# Nanobody designs against a regulator of nucleoside diphosphate kinase

Target, the regulator of nucleoside diphosphate kinase from Pirellulaceae: MFPPNITINKADQLRLLELLATEYKKVAGCKQHFIDLQNELRRAKLVELGQVPRDCVTMNSIVRLWDNENKESQTYTLVYPEYEDIKASRLSILSPIGTAILGSRVGDIVSWQVPIGQRHIKIEEVLYQPEREDKVA

Starting nanobody, numbered sequentially rather than by an antibody scheme: QLQLQESGPGLVKPSETLSLTCTVSGGSMNPFLSAWGWIRQPPGKGLEWIGHIFLSGRASYEPSLENRVTISVDTSKNQFSLKLSSVTAADTAVYYCARLSFLDSDLHRGQGTLVTVSS

Structure prediction before any mutation:
């Protein structure tokens, strides 16, 4: 079964592909979630900044995530790795969940593979999206 | 700083039940996308996943161990436990408790405790 293509702007696609290429050089062996993100980026639907859907998880967006296993939600900013700080609710794009949520829409149940099975979360809300701020300005 | 400490007997007789407790301190057992688990390292081998549990009580186990393993959690004591029944010499290993975080790539584990199965 073929999942729908994620939507991403060209500048973020290029920056993310370069980031992944650098990470492959640092890591002995490729992590599966990096491979998954790379594949999603290569098949992504490229759009201009103003054409990204308002409910889409984008780089630097603020999203609320629902964990059904623990009946808990948390809000994170999806960031490039140099800005990662889980205690300040900044979630790296290179984390397993970060790679899984990029390009997802509100209401989606997002899953990703870990060594011991699959994990699921729901995208509850996109609270902030830089693409919308640029349009408002 | 979150700390995990394994406790329990270091010597268990064959056919008996191996029982370990992990005490979590220096932080809460934060439930968001976390699970609490046990891994082990038999002599001369790599790490083996045993299983994990969510605070909801839902557990998942390595299929080859599923019939012998029980993991439980007691949030009022900040503890979770491992019971492995009908042990043999093959169950001799260093046992680690761990917090599995699915938010990032981090696995936070204790120092480990050697459990020897011997007559």
């Amino acid at each position: 079964m073929f999942p729908p293509n994620i939507t991403i702007n060209k500048a973020d696609q290029l920056r993310l592909l370069e980031l992944l290429a650098t990470e492959y050089k640092k890591v002995a062996g490729c992590k599966q979630h990096f491979i998954d993100l790379q594949n999603e980026l290569r098949r992504a639907k490229l759009v201009e900044l103003g054409q990204v859907p308002r409910d889409c998880v984008t780089m630097n967006s603020i999203v609320r995530l629902w964990d059904n296993e623990n009946k808990e939600s948390q809000t994170y900013t999806l960031v490039y790795p140099e800005y990662e700080d889980i205690k300040a609710s900044r979630l790296s794009i290179l984390s397993p969940i970060g790679t899984a949520i990029l390009g997802s829409r509100v209401g989606d149940i997002v899953s990703w593979q870990v060594p011991i099975g699959q994990r699921h979360i729901k995208i509850e809300e996109v609270l902030y999206q830089p693409e919308r701020e640029d349009k408002v300005a | 700083q979150l700390q995990l400490q394994e406790s329990g007997p270091g010597l268990v007789k064959p056919s008996e039940t191996l029982s370990l407790t992990c005490t979590v301190s220096g932080g809460s057992m934060n439930p968001f996308l976390s699970a609490w688990g046990w891994i082990r390292q038999p002599p001369g081998k790599g790490l083996e996943w045993i299983g994990h549990i969510f605070l909801s009580g839902r557990a998942s186990y390595e299929p080859s161990l599923e019939n012998r393993v029980t993991i439980s959690v007691d949030t009022s004591k900040n503890q979770f436990s491992l019971k492995l029944s009908s042990v043999t010499a093959a169950d001799t290993a260093v046992y680690y408790c761990a917090r599995l975080s699915f938010l990032d790539s981090d696995l936070h584990r204790g120092q480990g405790t050697l459990v020897t199965v011997s007559s």

All structures and binding outcomes here were predicted, and none was measured.

Design 1. After L55Q, the binder was predicted to bind about as before. In CDR2, L55 had only grazed target N70, and the glutamine variant could not be placed with confidence. The leucine probably contributed little, and the starting sequence remained the baseline.

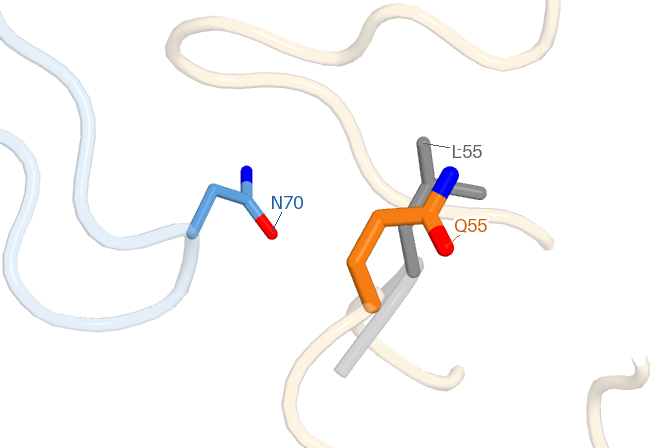
L55Q beside target N70, with the old side chain gray, the new one orange and the target's residues blue. These views use one predicted model apiece and draw its polar contacts as dashes; a bond that most other predictions lack is treated as absent in the text.

Design 2. Predicted affinity after S56T and S105A improved. In CDR2, T56 kept serine's hydrogen bond to the backbone of target E69 and, with its extra methyl group, packed against target N70 and K71. Position 105 in CDR3 made no steady contact before or after. The added packing may explain the gain, though neither swap was tested alone. Both entered the baseline.

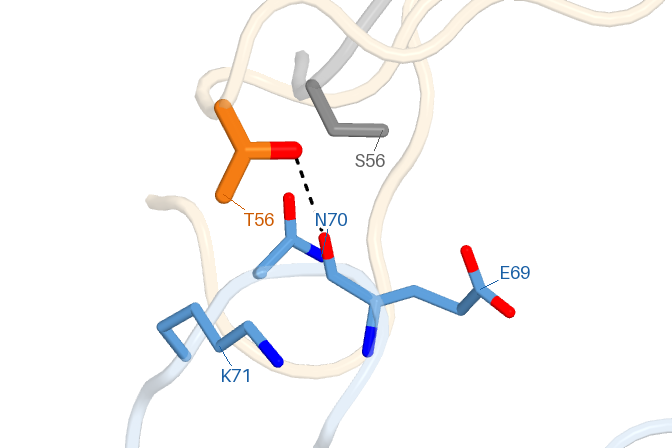
S56T with target E69, N70 and K71.

Design 3. When it came to F32L, modelled binding got much worse. F32 in CDR1 had rested on a strand surface formed by target L65, D67, E72, S73, Q74 and Y76. Leucine gave no reliable pose, suggesting that this broad patch suited a flat aromatic ring. The baseline kept F32.

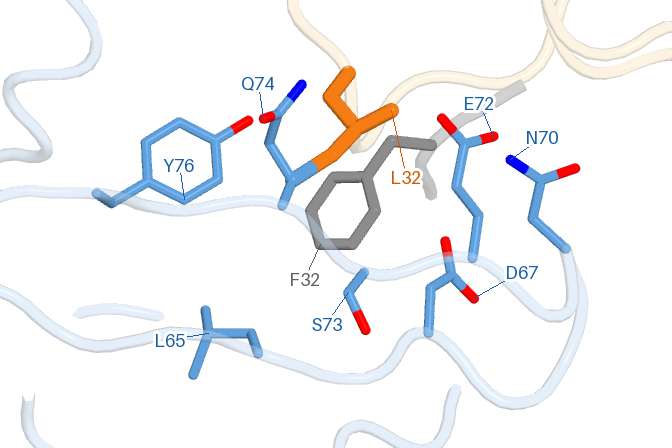
F32L with target L65, D67, E72, Q74 and Y76.

Design 4. Binding after P31Y and S34H was, by prediction, sharply reduced. Both original CDR1 residues had hydrogen-bonded through their backbones to target N70, and P31 had also packed against target N70 and E72. The variant's placement was uncertain. Losing proline's rigidity or adding bulky rings may have disturbed the loop, and neither swap was kept.

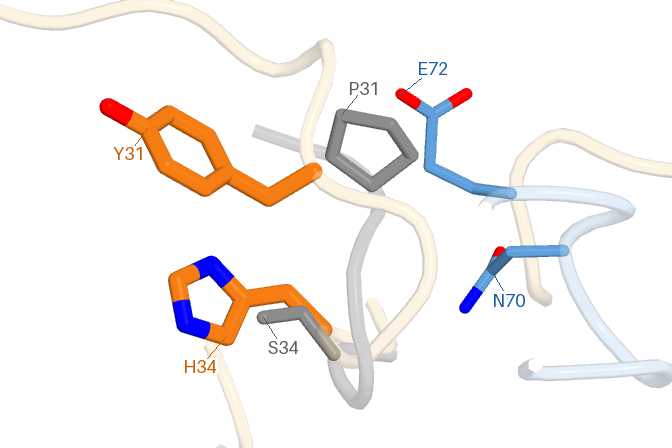
P31Y and S34H near target N70 and E72, with the variant laid onto the earlier pose.

Design 5. After S101D and D104H, the binder was predicted to bind far more tightly. Neither CDR3 position had made steady contact, and D101 still made none, but H104 now lay against target I86. Binder F32 reached target I121, and binder H52 and T56 gained hydrogen bonds to target E69 and N70 respectively, while binder P31 lost its contacts. A histidine ring plausibly suited the nonpolar isoleucine better than a carboxylate, but the credit belonged to the pair. Both joined the baseline.

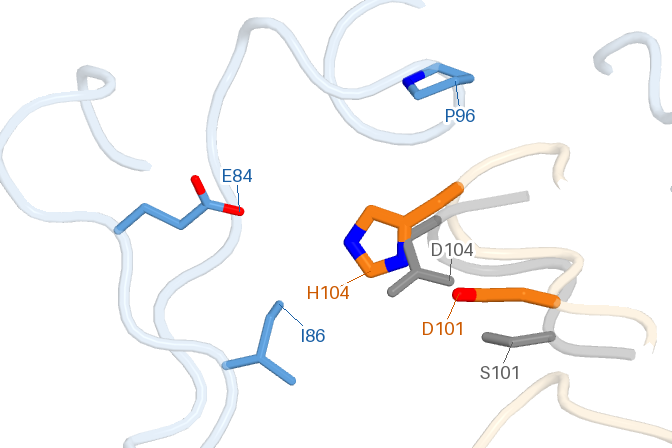
D104H and S101D with target E84, I86 and P96.

Design 6. Computed affinity after F102L and H104F was reduced. L102 retained the backbone hydrogen bond to target W112 and the packing against target V114, I116 and R119, while F104 touched target S95 as well as I86. These local contacts did not explain the decline. Elsewhere, the binder's H52 and T56 lost hydrogen bonds as its CDR1 gained others. The baseline stood.

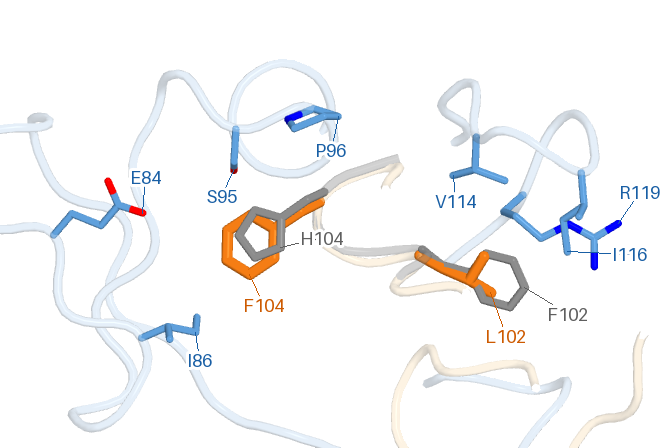
F102L and H104F with target I86, S95, V114, I116 and R119.

Design 7. With F32R, predicted binding got worse. Arginine hydrogen-bonded to target S89 but kept only Y76 from the target patch that phenylalanine had covered. Binder L33 also left target D67, W112 and I121 for Y76. A flexible, charged chain apparently could not replace the ring's packing, and the swap was dropped.

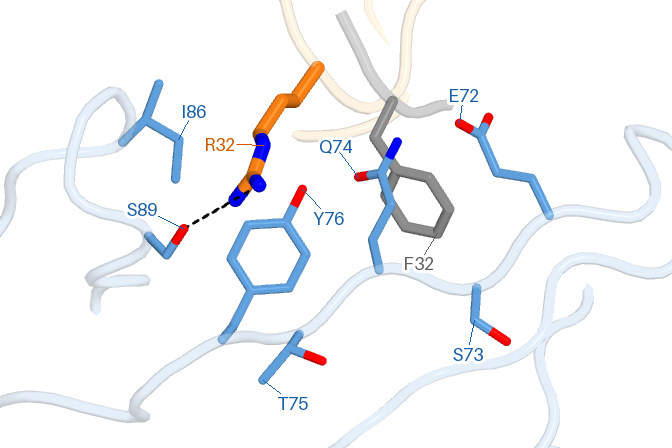
F32R with target E72, Q74, Y76 and S89.

Design 8. Binding after T56Q and L100I fell steeply in the prediction. The longer Q56 hydrogen-bonded to the backbone of target N70, a bond that binder R58 lost, and binder H52 lost its bond to target E69. In CDR3, I100 packed against target I116 as leucine had. Rearranged CDR2 contacts may have been costly, although L100I could also have contributed. Neither swap was kept.

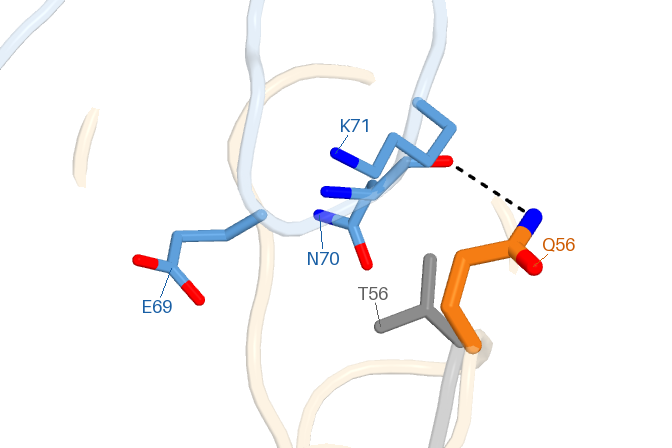
T56Q with target E69, N70 and K71, the old binder laid onto the new pose.

Design 9. After F32M and D106W, the binder was expected to bind far more loosely. Methionine removed the ring that had covered the target's strands, while tryptophan added bulk where D106 had only brushed target P115. No dependable pose emerged. Losing F32 was a plausible cause, given designs 3 and 7, and the baseline was unchanged.

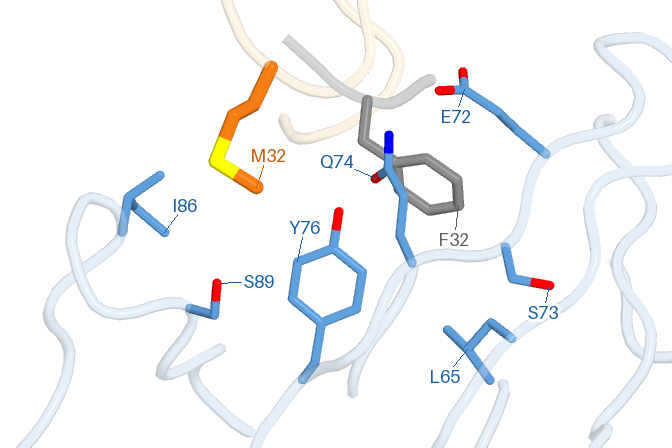
F32M with target L65, E72, Q74 and Y76.

Design 10. Predicted affinity after T56Y and S60H was greatly reduced. Y56 still touched target N70 but lacked threonine's hydrogen bond to it, and H60 scarcely reached target E69, to which serine had bonded. Binder H52 and R58 also lost hydrogen bonds to this target loop. The larger rings may have crowded a close polar network, and both were discarded.

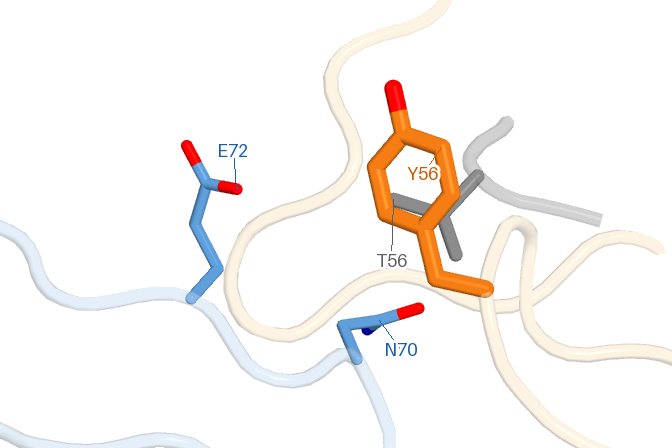
T56Y with target N70 and E72.

Design 11. As for L33Y and L100D, modelled binding got much worse. L33 had packed against target D67, W112 and I121, and L100 against target I116. The binder now adopted a different pose, with Y33 on target Q13, L14 and L17, and D100 in a salt bridge with target K25. These new contacts probably reflected a poor fit at the original site. The baseline kept both leucines.

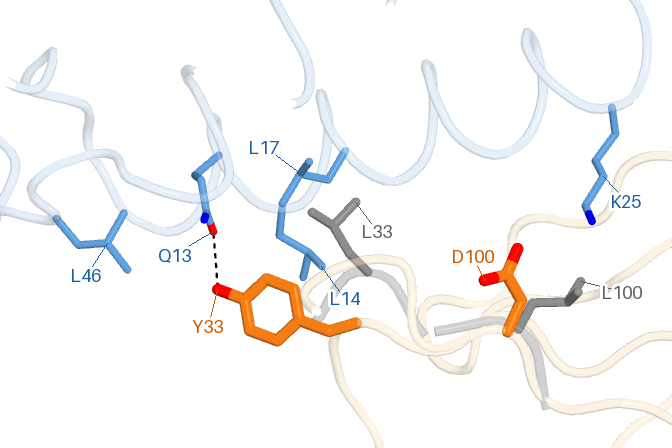
L33Y and L100D with target Q13, L14, L17 and K25, the old binder laid onto the new pose.

Design 12. Binding after F102Q and L103I was computed to be much weaker. Q102 kept the backbone bond to target W112 and added a hydrogen bond to target R119, but lost target I116. I103 held target I97 and gained I86 while giving up Y76 and L91. Isoleucine branches nearer the backbone than leucine and may have fitted this patch poorly, though its effect was not isolated. The baseline stood.

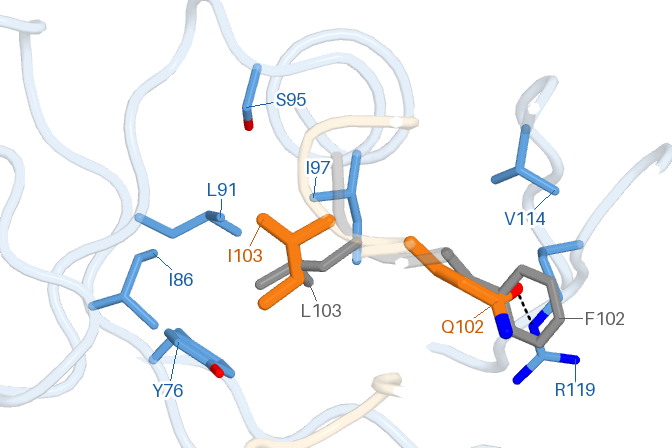
L103I and F102Q with target Y76, I86, L91, I97, V114 and R119.

Design 13. After F102D, the binder was predicted to bind more tightly. Aspartate gave up target I116 but kept the backbone bond to target W112 and the packing against V114 and R119. It also formed a salt bridge with that arginine, and the charge pairing probably outweighed the lost ring. Elsewhere some contacts were exchanged, with binder S34 and L55 gaining backbone bonds to target N70. The swap entered the baseline.

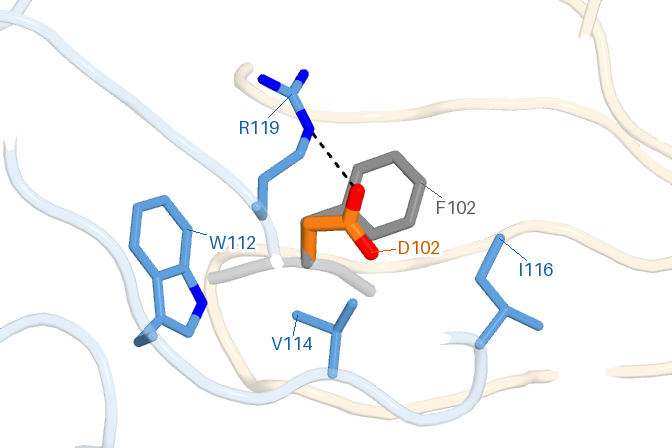
F102D with target W112, V114, I116 and R119.

Design 14. Modelled affinity after L33Y and L107S dropped sharply. L33 had sat against target D67, W112 and I121, and L107 in CDR3 against target P115. The variant could not be positioned reliably. Tyrosine may have been too large for the first site, or serine too small and polar for the second. Neither was carried forward.

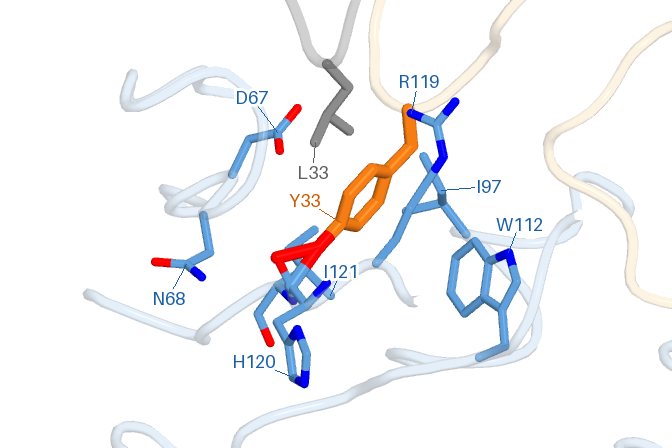
L33Y with target D67, W112 and I121.

Design 15. When it came to D102F and L107I, predicted binding got worse. The restored phenylalanine regained target I116 but lost the salt bridge to target R119, while I107 still packed against target P115. This mirrored design 13 and again pointed to the value of the charge pair. The baseline kept D102 and L107.

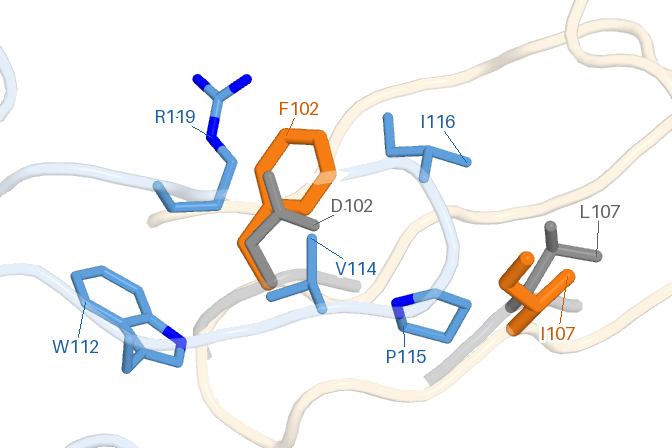
D102F and L107I with target W112, V114, P115, I116 and R119.

Design 16. Binding after F32V and L55F was, as modelled, far weaker, and no trustworthy pose was found. Valine was probably too short to span the target strands that F32 had covered. L55 had bonded to target N70 through its backbone, and the effect of a ring there could not be separated out. Both swaps were dropped.

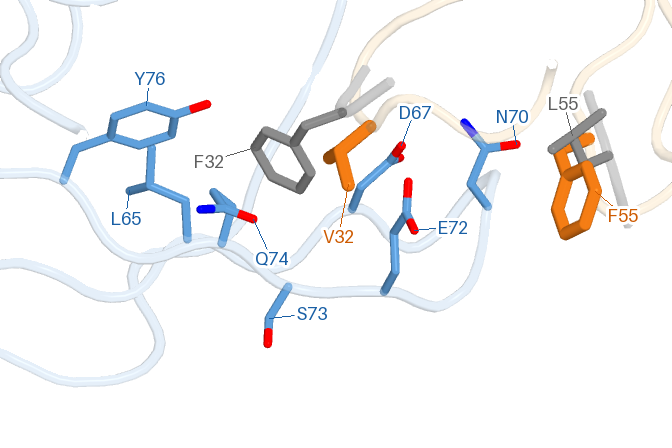
F32V and L55F with target L65, N70, Q74 and Y76, the variant laid onto the earlier pose.

Design 17. After F54N and D102M, the binder was expected to bind much more loosely. In CDR2, N54 replaced phenylalanine's packing against target E69 and N70 with hydrogen bonds. M102 lay against target V114, I116 and R119 but could not form the salt bridge. The new bonds apparently did not offset the combined loss of ring and charge, and the baseline stood.

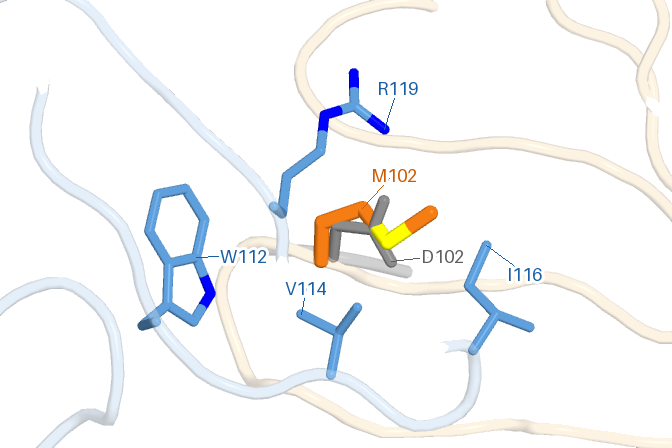
D102M with target W112, V114, I116 and R119.

Design 18. Predicted affinity after L33I and L103N was greatly reduced. L33 had fitted against target D67, W112 and I121, and L103 against target Y76, I86 and I97. The variant's pose was uncertain. Altered branching at the first site or a polar amide at the largely hydrophobic second could have been responsible. Neither swap was kept.

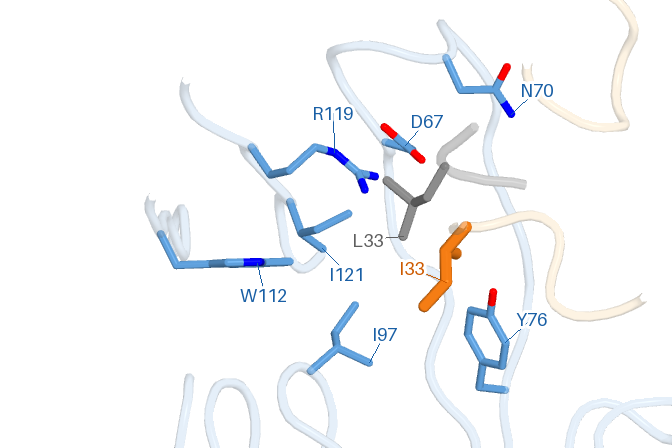
L33I with target D67, W112 and I121.

The best overall was design 13, which carried S56T, S101D, F102D, D104H and S105A. Its interface was modelled with confidence, and it was predicted to bind far better than the start.

Final sequence: QLQLQESGPGLVKPSETLSLTCTVSGGSMNPFLSAWGWIRQPPGKGLEWIGHIFLTGRASYEPSLENRVTISVDTSKNQFSLKLSSVTAADTAVYYCARLDDLHADLHRGQGTLVTVSS

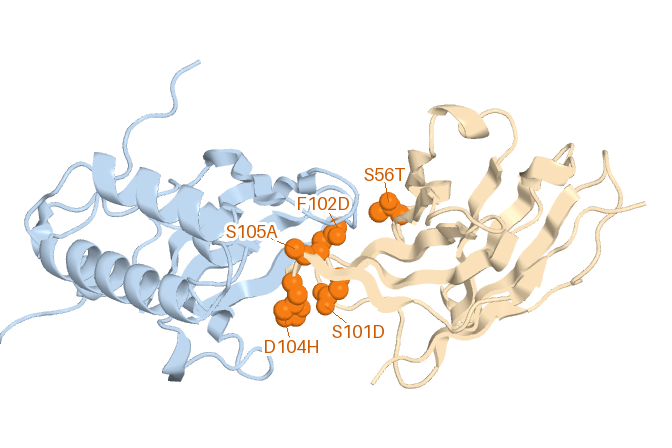
The final complex, with the target pale blue, the binder pale orange and side chains that differ from the start as orange spheres.

The predictions favored a binder with well-fitted hydrophobic anchors: an aromatic F32 across the target strands from L65 to Y76, L33 against target W112 and I121, and L103 against target Y76, I86 and I97. Single swaps supported F32, whereas the leucines were changed only in pairs. Binder W49, H52, L100, A105 and L107 added packing along the target's V114 to I116 loop.

At the polar sites, the predictions favored an acidic binder residue at 102 facing target R119. The target's E69 to K71 stretch was met by binder F54's ring, a compact, hydrogen-bonding T56 and a salt bridge from R58. Binder D101 and H104 were favored together, although neither made a steady contact in the final model. The changes to avoid in the binder were removing the ring at 32, losing the charge at 102 and, on the evidence of paired swaps, replacing the leucines at 33 and 103 or adding bulk at 31, 34, 56 and 60.